# Changing a minibinder against a putative transcriptional regulator

The target was a putative transcriptional regulator from Alphaproteobacteria.

Target sequence: MSDKSPSPTTDLADDLFLVHPEPDDGAPAAPTLSFRRSPVVLVTFAGNRLTRNATRAYQAEFGIGVMDWRMLVMLTRQPGCSVAHAARTTGIDKAAVSRSLAHLESAGLAKAEASGGDERRKSWHLTDAGQQLHAELLPRALERQRGLLKGFSEDEVHQFTGFLQRFLHNIEEAD

Starting binder, 65 residues: SEKLKKLAEELYEKYKKQAKDPKELKKAYELAKGSKFLFYAFLAQMRVEGILSKEEVEEVRKKLS

Co-folded model of the target and the binder:
Amino acid sequence: MSDKSPSPTTDLADDLFLVHPEPDDGAPAAPTLSFRRSPVVLVTFAGNRLTRNATRAYQAEFGIGVMDWRMLVMLTRQPGCSVAHAARTTGIDKAAVSRSLAHLESAGLAKAEASGGDERRKSWHLTDAGQQLHAELLPRALERQRGLLKGFSEDEVHQFTGFLQRFLHNIEEAD
Amino acid sequence: SEKLKKLAEELYEKYKKQAKDPKELKKAYELAKGSKFLFYAFLAQMRVEGILSKEEVEEVRKKLS
Repeated sequence: MSDKSPSPTTDLADDLFLVHPEPDDGAPAAPTLSFRRSPVVLVTFAGNRLTRNATRAYQAEFGIGVMDWRMLVMLTRQPGCSVAHAARTTGIDKAAVSRSLAHLESAGLAKAEASGGDERRKSWHLTDAGQQLHAELLPRALERQRGLLKGFSEDEVHQFTGFLQRFLHNIEEAD
Repeated sequence: SEKLKKLAEELYEKYKKQAKDPKELKKAYELAKGSKFLFYAFLAQMRVEGILSKEEVEEVRKKLS
């Protein structure tokens, strides 16, 4: 029985992900990553644009930043979480999480309960106003998601989600 | 900004006597003059108080667009 099972990733040619730029003045150009065919590049490009576009949309409509929206979602999903837990779950750096939670607190939308005086141990919850604002924003977030998935079939959405989950798993396992 | 301040004051003065938690509503109102974000936090407090309906919040939001 072979140790080595066939796998799409073990048989993928590097050239699937490369472009070969035009030589400059006769010199050979080094290959580099394709902006159109490299999934790593495309995920990065999509993530950058999603953050920028979401920030503009939420800021224009409600005056809220995308980080504040993300923390409203995070605290709805896991009330009582710490800054460290929220950062680990969302992939957002701890400083940005901490600033957003403090901003929500100053607005009366979130509150922290100290645990031993350690900032990392504070337990964060939405206030009633925070829960209400989240409920009012959620339909807008869903409308935006539908717009981004325009032209996708339900089956394609399931496949895309599954591919992204596998990709995220591999990221989390890399050193 | 002047539009936010006028609208926040109008809403607060009209409805402040209906607040179940007057201190919290006043706190949210005072902050509401500072930014669109804080204004929407004030509207959320008015929803918690049962003062504004979902539809009334939408009408207020349209005035700011």

All structures and binding effects described here were predicted by computation rather than measured in a laboratory.

1. The first candidate combined F37D, R47M and V57L, for a predicted loss. In the parent sequence, Phe37 on the binder's third helix lay against the target's Gly63, Ile64, His103, Leu104, Ala107 and Leu109. Binder Arg47 formed a salt bridge with target Glu136, which binder Val57 only grazed. The candidate could not be placed reliably on the target. Putting a small, charged aspartate into a largely hydrophobic patch was one plausible cause.

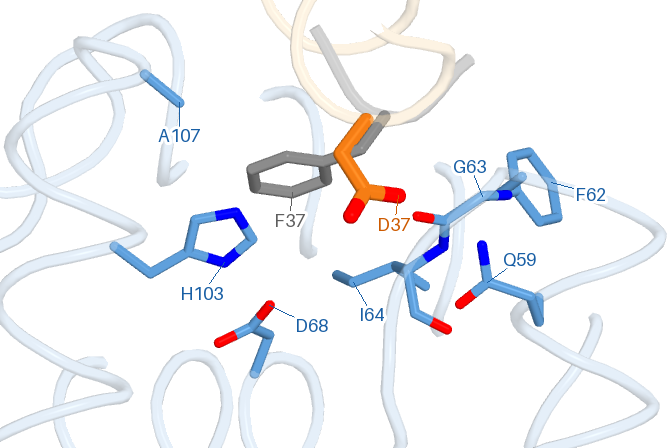
F37D overlaid on the parent's pose near target Ile64, His103 and Ala107, with the old side chain gray, the new one orange and target residues blue. In every panel, a dashed line is a polar contact in that particular model; the text follows the consensus of the predictions, so the two can differ.

2. G34S, F37Q and A41V together gave a predicted loss. Binder Gly34 had made no lasting contact, while Ala41 had rested on target Leu109, beside the Phe37 patch. No dependable binding arrangement emerged. Glutamine lacks phenylalanine's flat, nonpolar face, and branched valine may have crowded the space alanine had occupied.

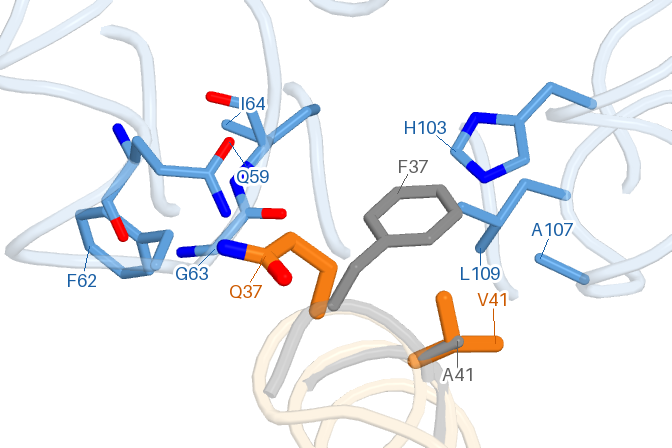
F37Q and A41V overlaid on the parent's pose near target Ile64, His103, Ala107 and Leu109.

3. With F37H, L38V and R47N, the result was a predicted loss, and the binder's position was uncertain. Histidine kept a ring at position 37, but a smaller, more polar one. Valine shortened the side chain that had touched target Ala107, and asparagine lacked the reach and charge that Arg47 had offered target Gln132 and Glu136. Any of these could have contributed.

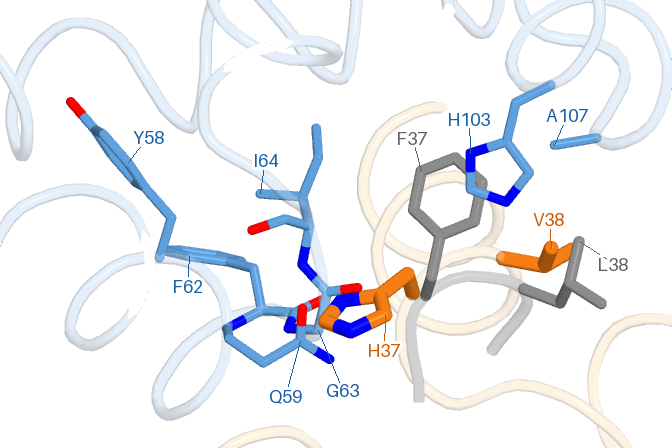
F37H and L38V overlaid on the parent's pose near target Ile64, His103 and Ala107.

4. Y40R, A44G and E58V produced a predicted loss. Binder Tyr40 had leaned on target Phe62 and hydrogen-bonded to the backbone of target Glu61. Binder Ala44 had touched target Ala129 and Leu133, and binder Glu58 had paired with target Arg140. The model found no convincing placement for the candidate, perhaps because it gave up both an aromatic ring and a methyl group facing nonpolar surface. Glycine also tends to destabilize helices.

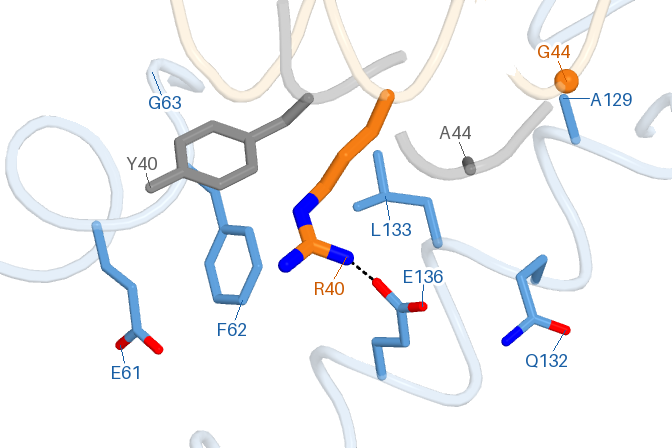
Y40R and A44G near target Glu61, Phe62, Ala129 and Leu133.

5. The next candidate carried Q45G, R47K and R61Q, and was a predicted loss. Binder Gln45 had only brushed target Ala129. Arg61, on the binder's fourth helix, had lain against target Phe62 and formed a salt bridge with target Glu61, despite the like charge of target Arg140 nearby. The new complex was too uncertain to interpret. Lysine preserved the charge at position 47, but losing the charge at 61 or adding a mid-helix glycine may have been costly.

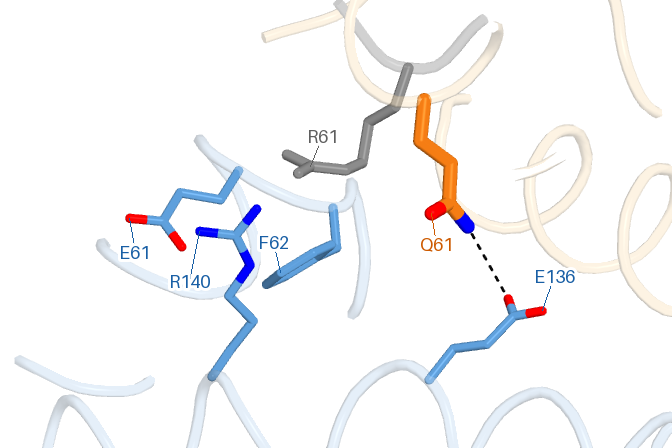
R61Q near target Glu61, Phe62, Glu136 and Arg140.

6. K36R, A41E and A44E led to a predicted loss, with no trustworthy model of the complex. Binder Lys36 had hydrogen-bonded to the backbone of target Ala60 and rested along Phe62 and Gly63. Arginine was a conservative replacement, so the glutamates seemed likelier causes. They put negative charges where alanines had faced target Leu109, Ala129 and Leu133, none of which could offset them.

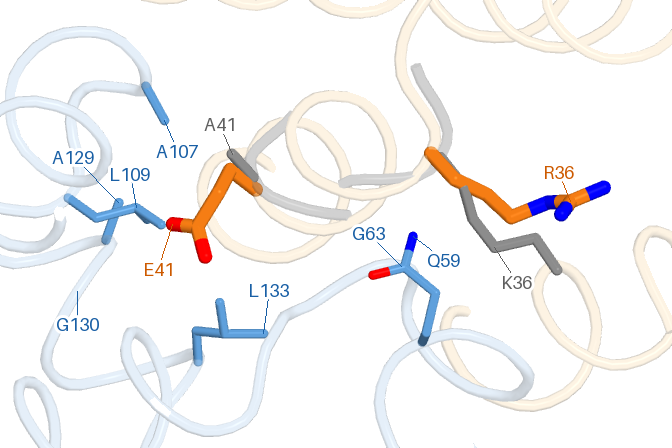
K36R and A41E overlaid on the parent's pose near target Gly63, Ala107 and Leu109.

7. Combining F37Y, Q45D and R47Q brought a predicted loss. Tyrosine added only a hydroxyl to binder Phe37, but that group may have lacked room or a partner near target Leu104 and Leu109. Aspartate, a poor helix former, entered at position 45, and glutamine removed the charge that had paired with target Glu136. With the binder's placement unresolved, the contacts could not distinguish these explanations.

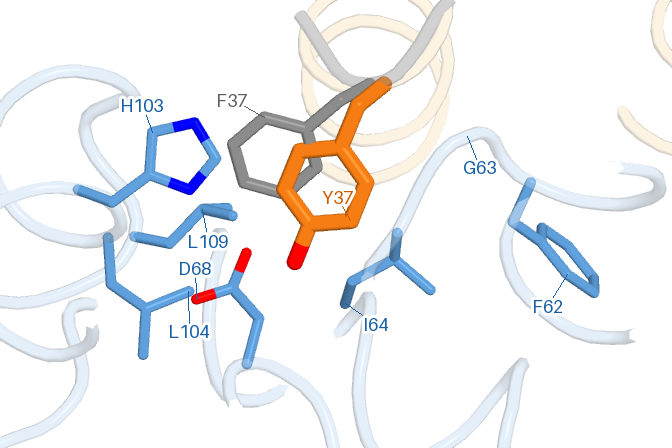
F37Y overlaid on the parent's pose near target Ile64, His103, Leu104 and Leu109.

8. L31F, Y40L and R47I amounted to a predicted loss, and no reliable bound arrangement was found. Leu31, on the binder's second helix, had scarcely reached target Ser106. Leucine kept position 40 hydrophobic but removed the ring that had met target Phe62, while isoleucine could not reproduce Arg47's salt bridge. Extra hydrophobicity alone did not appear to suit this surface.

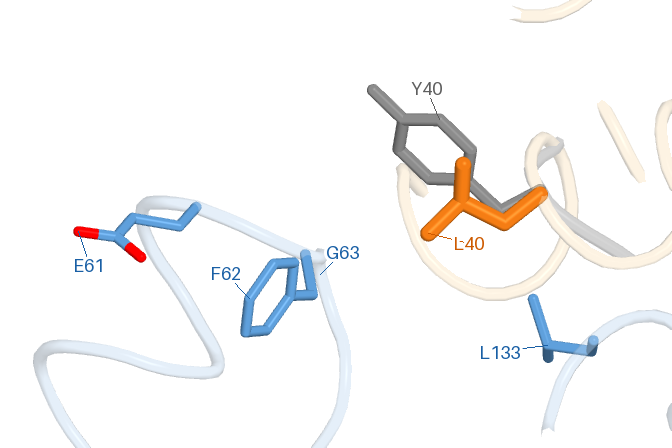
Y40L near target Glu61, Phe62 and Leu133.

9. Y40F, A44M and Q45I yielded a predicted gain. Binder Met44 kept alanine's contacts with target Ala129 and Leu133 and extended to Gln132 and Glu136. Phe40 stayed against target Phe62 without tyrosine's hydrogen bond, and Ile45 only skimmed target Ala129. Elsewhere, binder Val48 picked up target Gln132, and binder Arg47 lost its salt bridge. The long, flexible methionine may have filled unused space, though its effect was not isolated. All three changes entered the parent sequence.

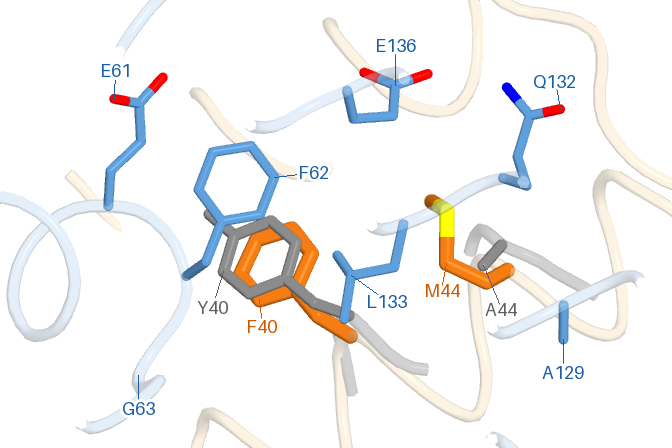
A44M and Y40F near target Phe62, Ala129, Gln132, Leu133 and Glu136.

10. A large predicted gain followed L38Y, E58K and S65N. Where binder Leu38 had touched only target Ala107, tyrosine also lay against Ser106 and hydrogen-bonded to it. Binder Glu58 had by then been only marginally near target Arg140, and neither Lys58 nor the terminal Asn65 made a lasting contact. Binder Phe37 lost touch with target Gly63. Tyrosine's combination of a broad ring and a polar tip was the likeliest explanation, and all three changes were carried forward.

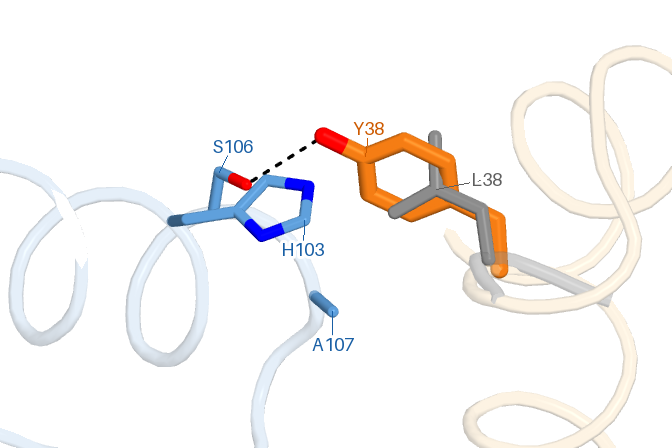
L38Y near target His103, Ser106 and Ala107.

11. G34K, V48A and L64V came out as a predicted gain. Binder Ala48 retained valine's contacts with target Asp128 and Ala129 but gave up Gln132. Positions 34 and 64 stayed clear of the target. Meanwhile, binder Ile45 settled onto target Ala129, and binder Asn65 hydrogen-bonded to the backbone of target Glu61. A smaller residue at 48 may have let the helix sit closer, although the other changes could have acted indirectly. This candidate became the parent sequence.

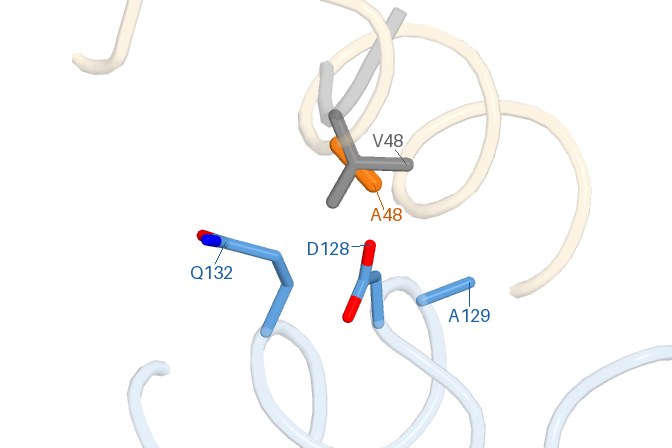
V48A near target Asp128, Ala129 and Gln132.

12. E13K, E30K and N65S left predicted binding essentially unchanged. The two charge reversals, on the binder's first and second helices, had no lasting target contacts before or after. Ser65 lost asparagine's packing and backbone hydrogen bond with target Glu61, suggesting that this terminal contact contributed little. The parent sequence was kept.

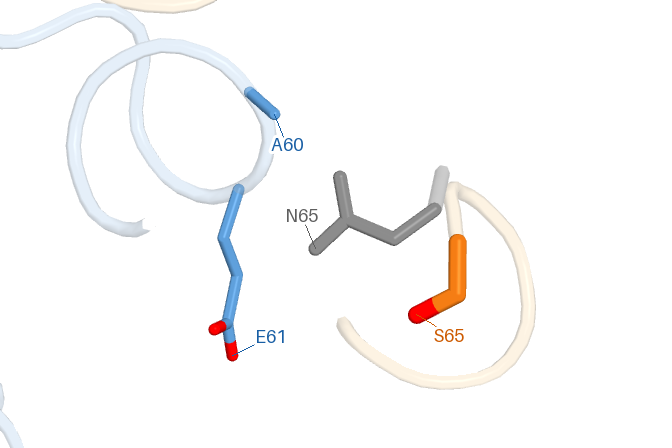
N65S near target Ala60 and Glu61.

13. For Y38N, K54R and R61H, the outcome was a predicted loss. Binder Asn38 lost the hydrogen bond to target Ser106 and hardly reached Ala107. Binder His61 touched target Glu61 and Phe62 but lacked the salt bridge to target Glu136 that Arg61 made in this parent sequence. Position 54 only grazed Glu136 either way. Binder Phe37 gained target Ile64, apparently too little to offset the two lost interactions.

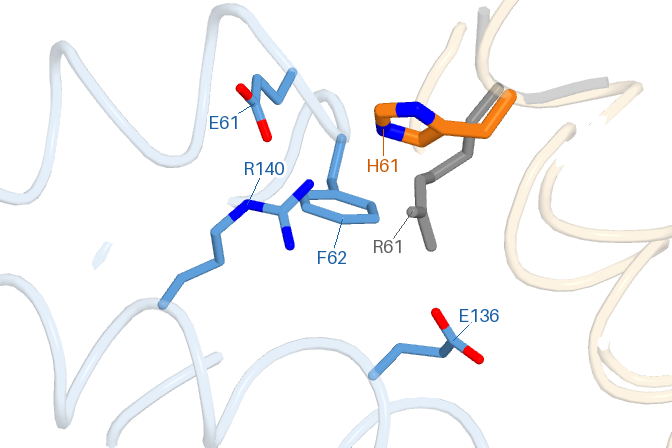
R61H near target Glu61, Phe62, Glu136 and Arg140.

14. F37Y, F40E and A41I resulted in a large predicted loss, and the binder no longer had a well-defined place on the target. The changes added a hydroxyl to binder Phe37, swapped the ring facing target Phe62 for a negative charge, and enlarged the alanine that had fitted against target Ala107 and Leu109. Together they probably disrupted the hydrophobic center of the interface.

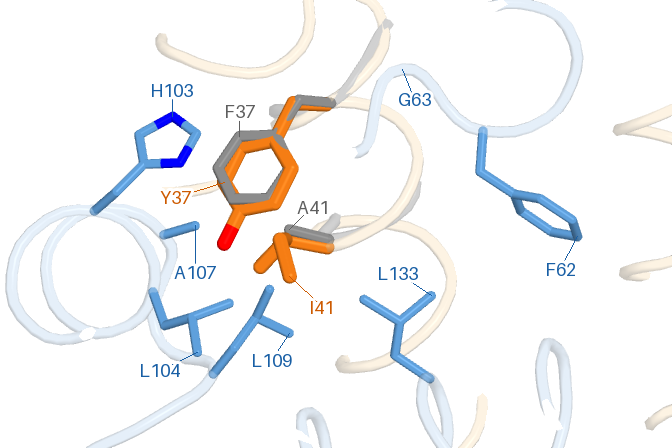
F37Y and A41I overlaid on the parent's pose near target His103, Leu104, Ala107 and Leu109.

15. The candidate with F40Q, I45E and R61H showed a large predicted loss. Binder Gln40 still touched target Phe62 and also reached Leu133, but offered a polar amide to these nonpolar neighbors. Glu45 barely met target Ala129, and His61 touched target Phe62 and Glu136 without a salt bridge. Binder Met44 lost target Glu136, while Phe37 gained target Ile64. Much of the interface persisted, so poorer chemical matching probably contributed to the loss.

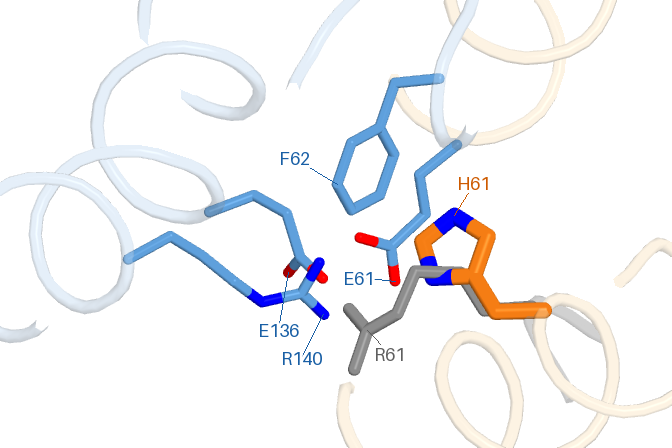
R61H beside target Phe62 and Glu136, with Glu61 and Arg140 nearby.

16. A48Y, V57S and R61N registered a predicted loss. Binder Tyr48 touched target Asp128 but not Ala129, and binder Ile45 also lost Ala129, as though the bulky ring held the helix away. Ser57 dropped valine's faint contact with target Glu136. Binder Asn61 hydrogen-bonded to target Glu61, giving up arginine's Phe62 contact and Glu136 salt bridge. Binder Arg47 regained its own bridge to Glu136, but the candidate still fell short of the parent sequence.

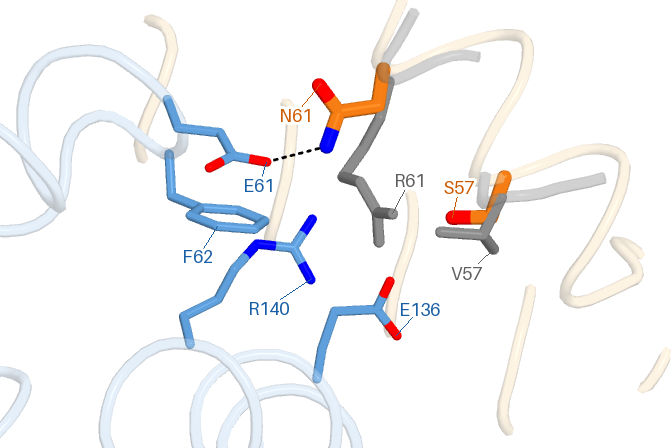
R61N and V57S near target Glu61, Phe62, Glu136 and Arg140.

The best design overall was candidate 11, a large predicted gain over the start with a confidently modelled interface. It carried G34K, L38Y, Y40F, A44M, Q45I, V48A, E58K, L64V and S65N.

Final sequence: SEKLKKLAEELYEKYKKQAKDPKELKKAYELAKKSKFYFFAFLMIMRAEGILSKEEVKEVRKKVN

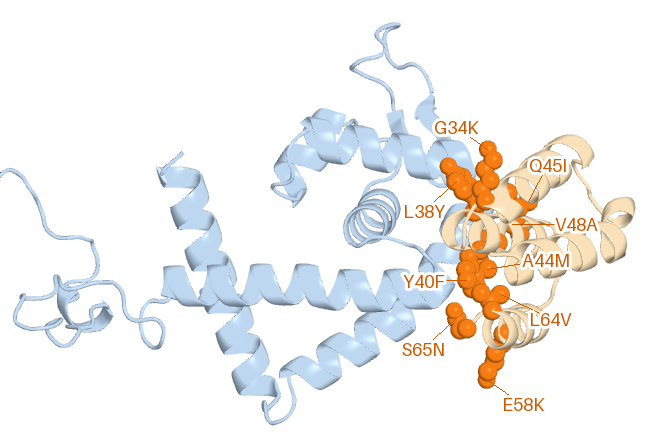
The final complex, with the target pale blue, the binder pale orange and the side chains that differ from the start as orange spheres.

The predictions favored a binder whose third helix presented a mostly hydrophobic face to this target, although changes always came in groups and single-position preferences remain inferences. At the center, they favored Phe37 against target His103, Leu104, Ala107 and Leu109, phenylalanine at 40 against target Phe62, and a small Ala41 between them. Tyr38 suited target Ser106 and Ala107, offering both packing and a hydrogen bond. Further along, the preferred pattern was a long, nonpolar Met44 reaching target Leu133, with a hydrophobic Ile45 and a small Ala48 against target Ala129.

At the edges, the predictions favored keeping binder Lys36 by the backbone of target Ala60 and binder Arg61 by target Phe62 and Glu136. Every candidate replacing binder Arg47 was also a predicted loss, although its salt bridge appeared dispensable, as did the hydrogen bonds from binder Tyr40 and Asn65. The changes to avoid were more polar replacements for Phe37, even tyrosine, nonaromatic residues at 40, larger residues at 41 or 48, a shorter side chain at 38, and glycine or acidic residues at 44 and 45.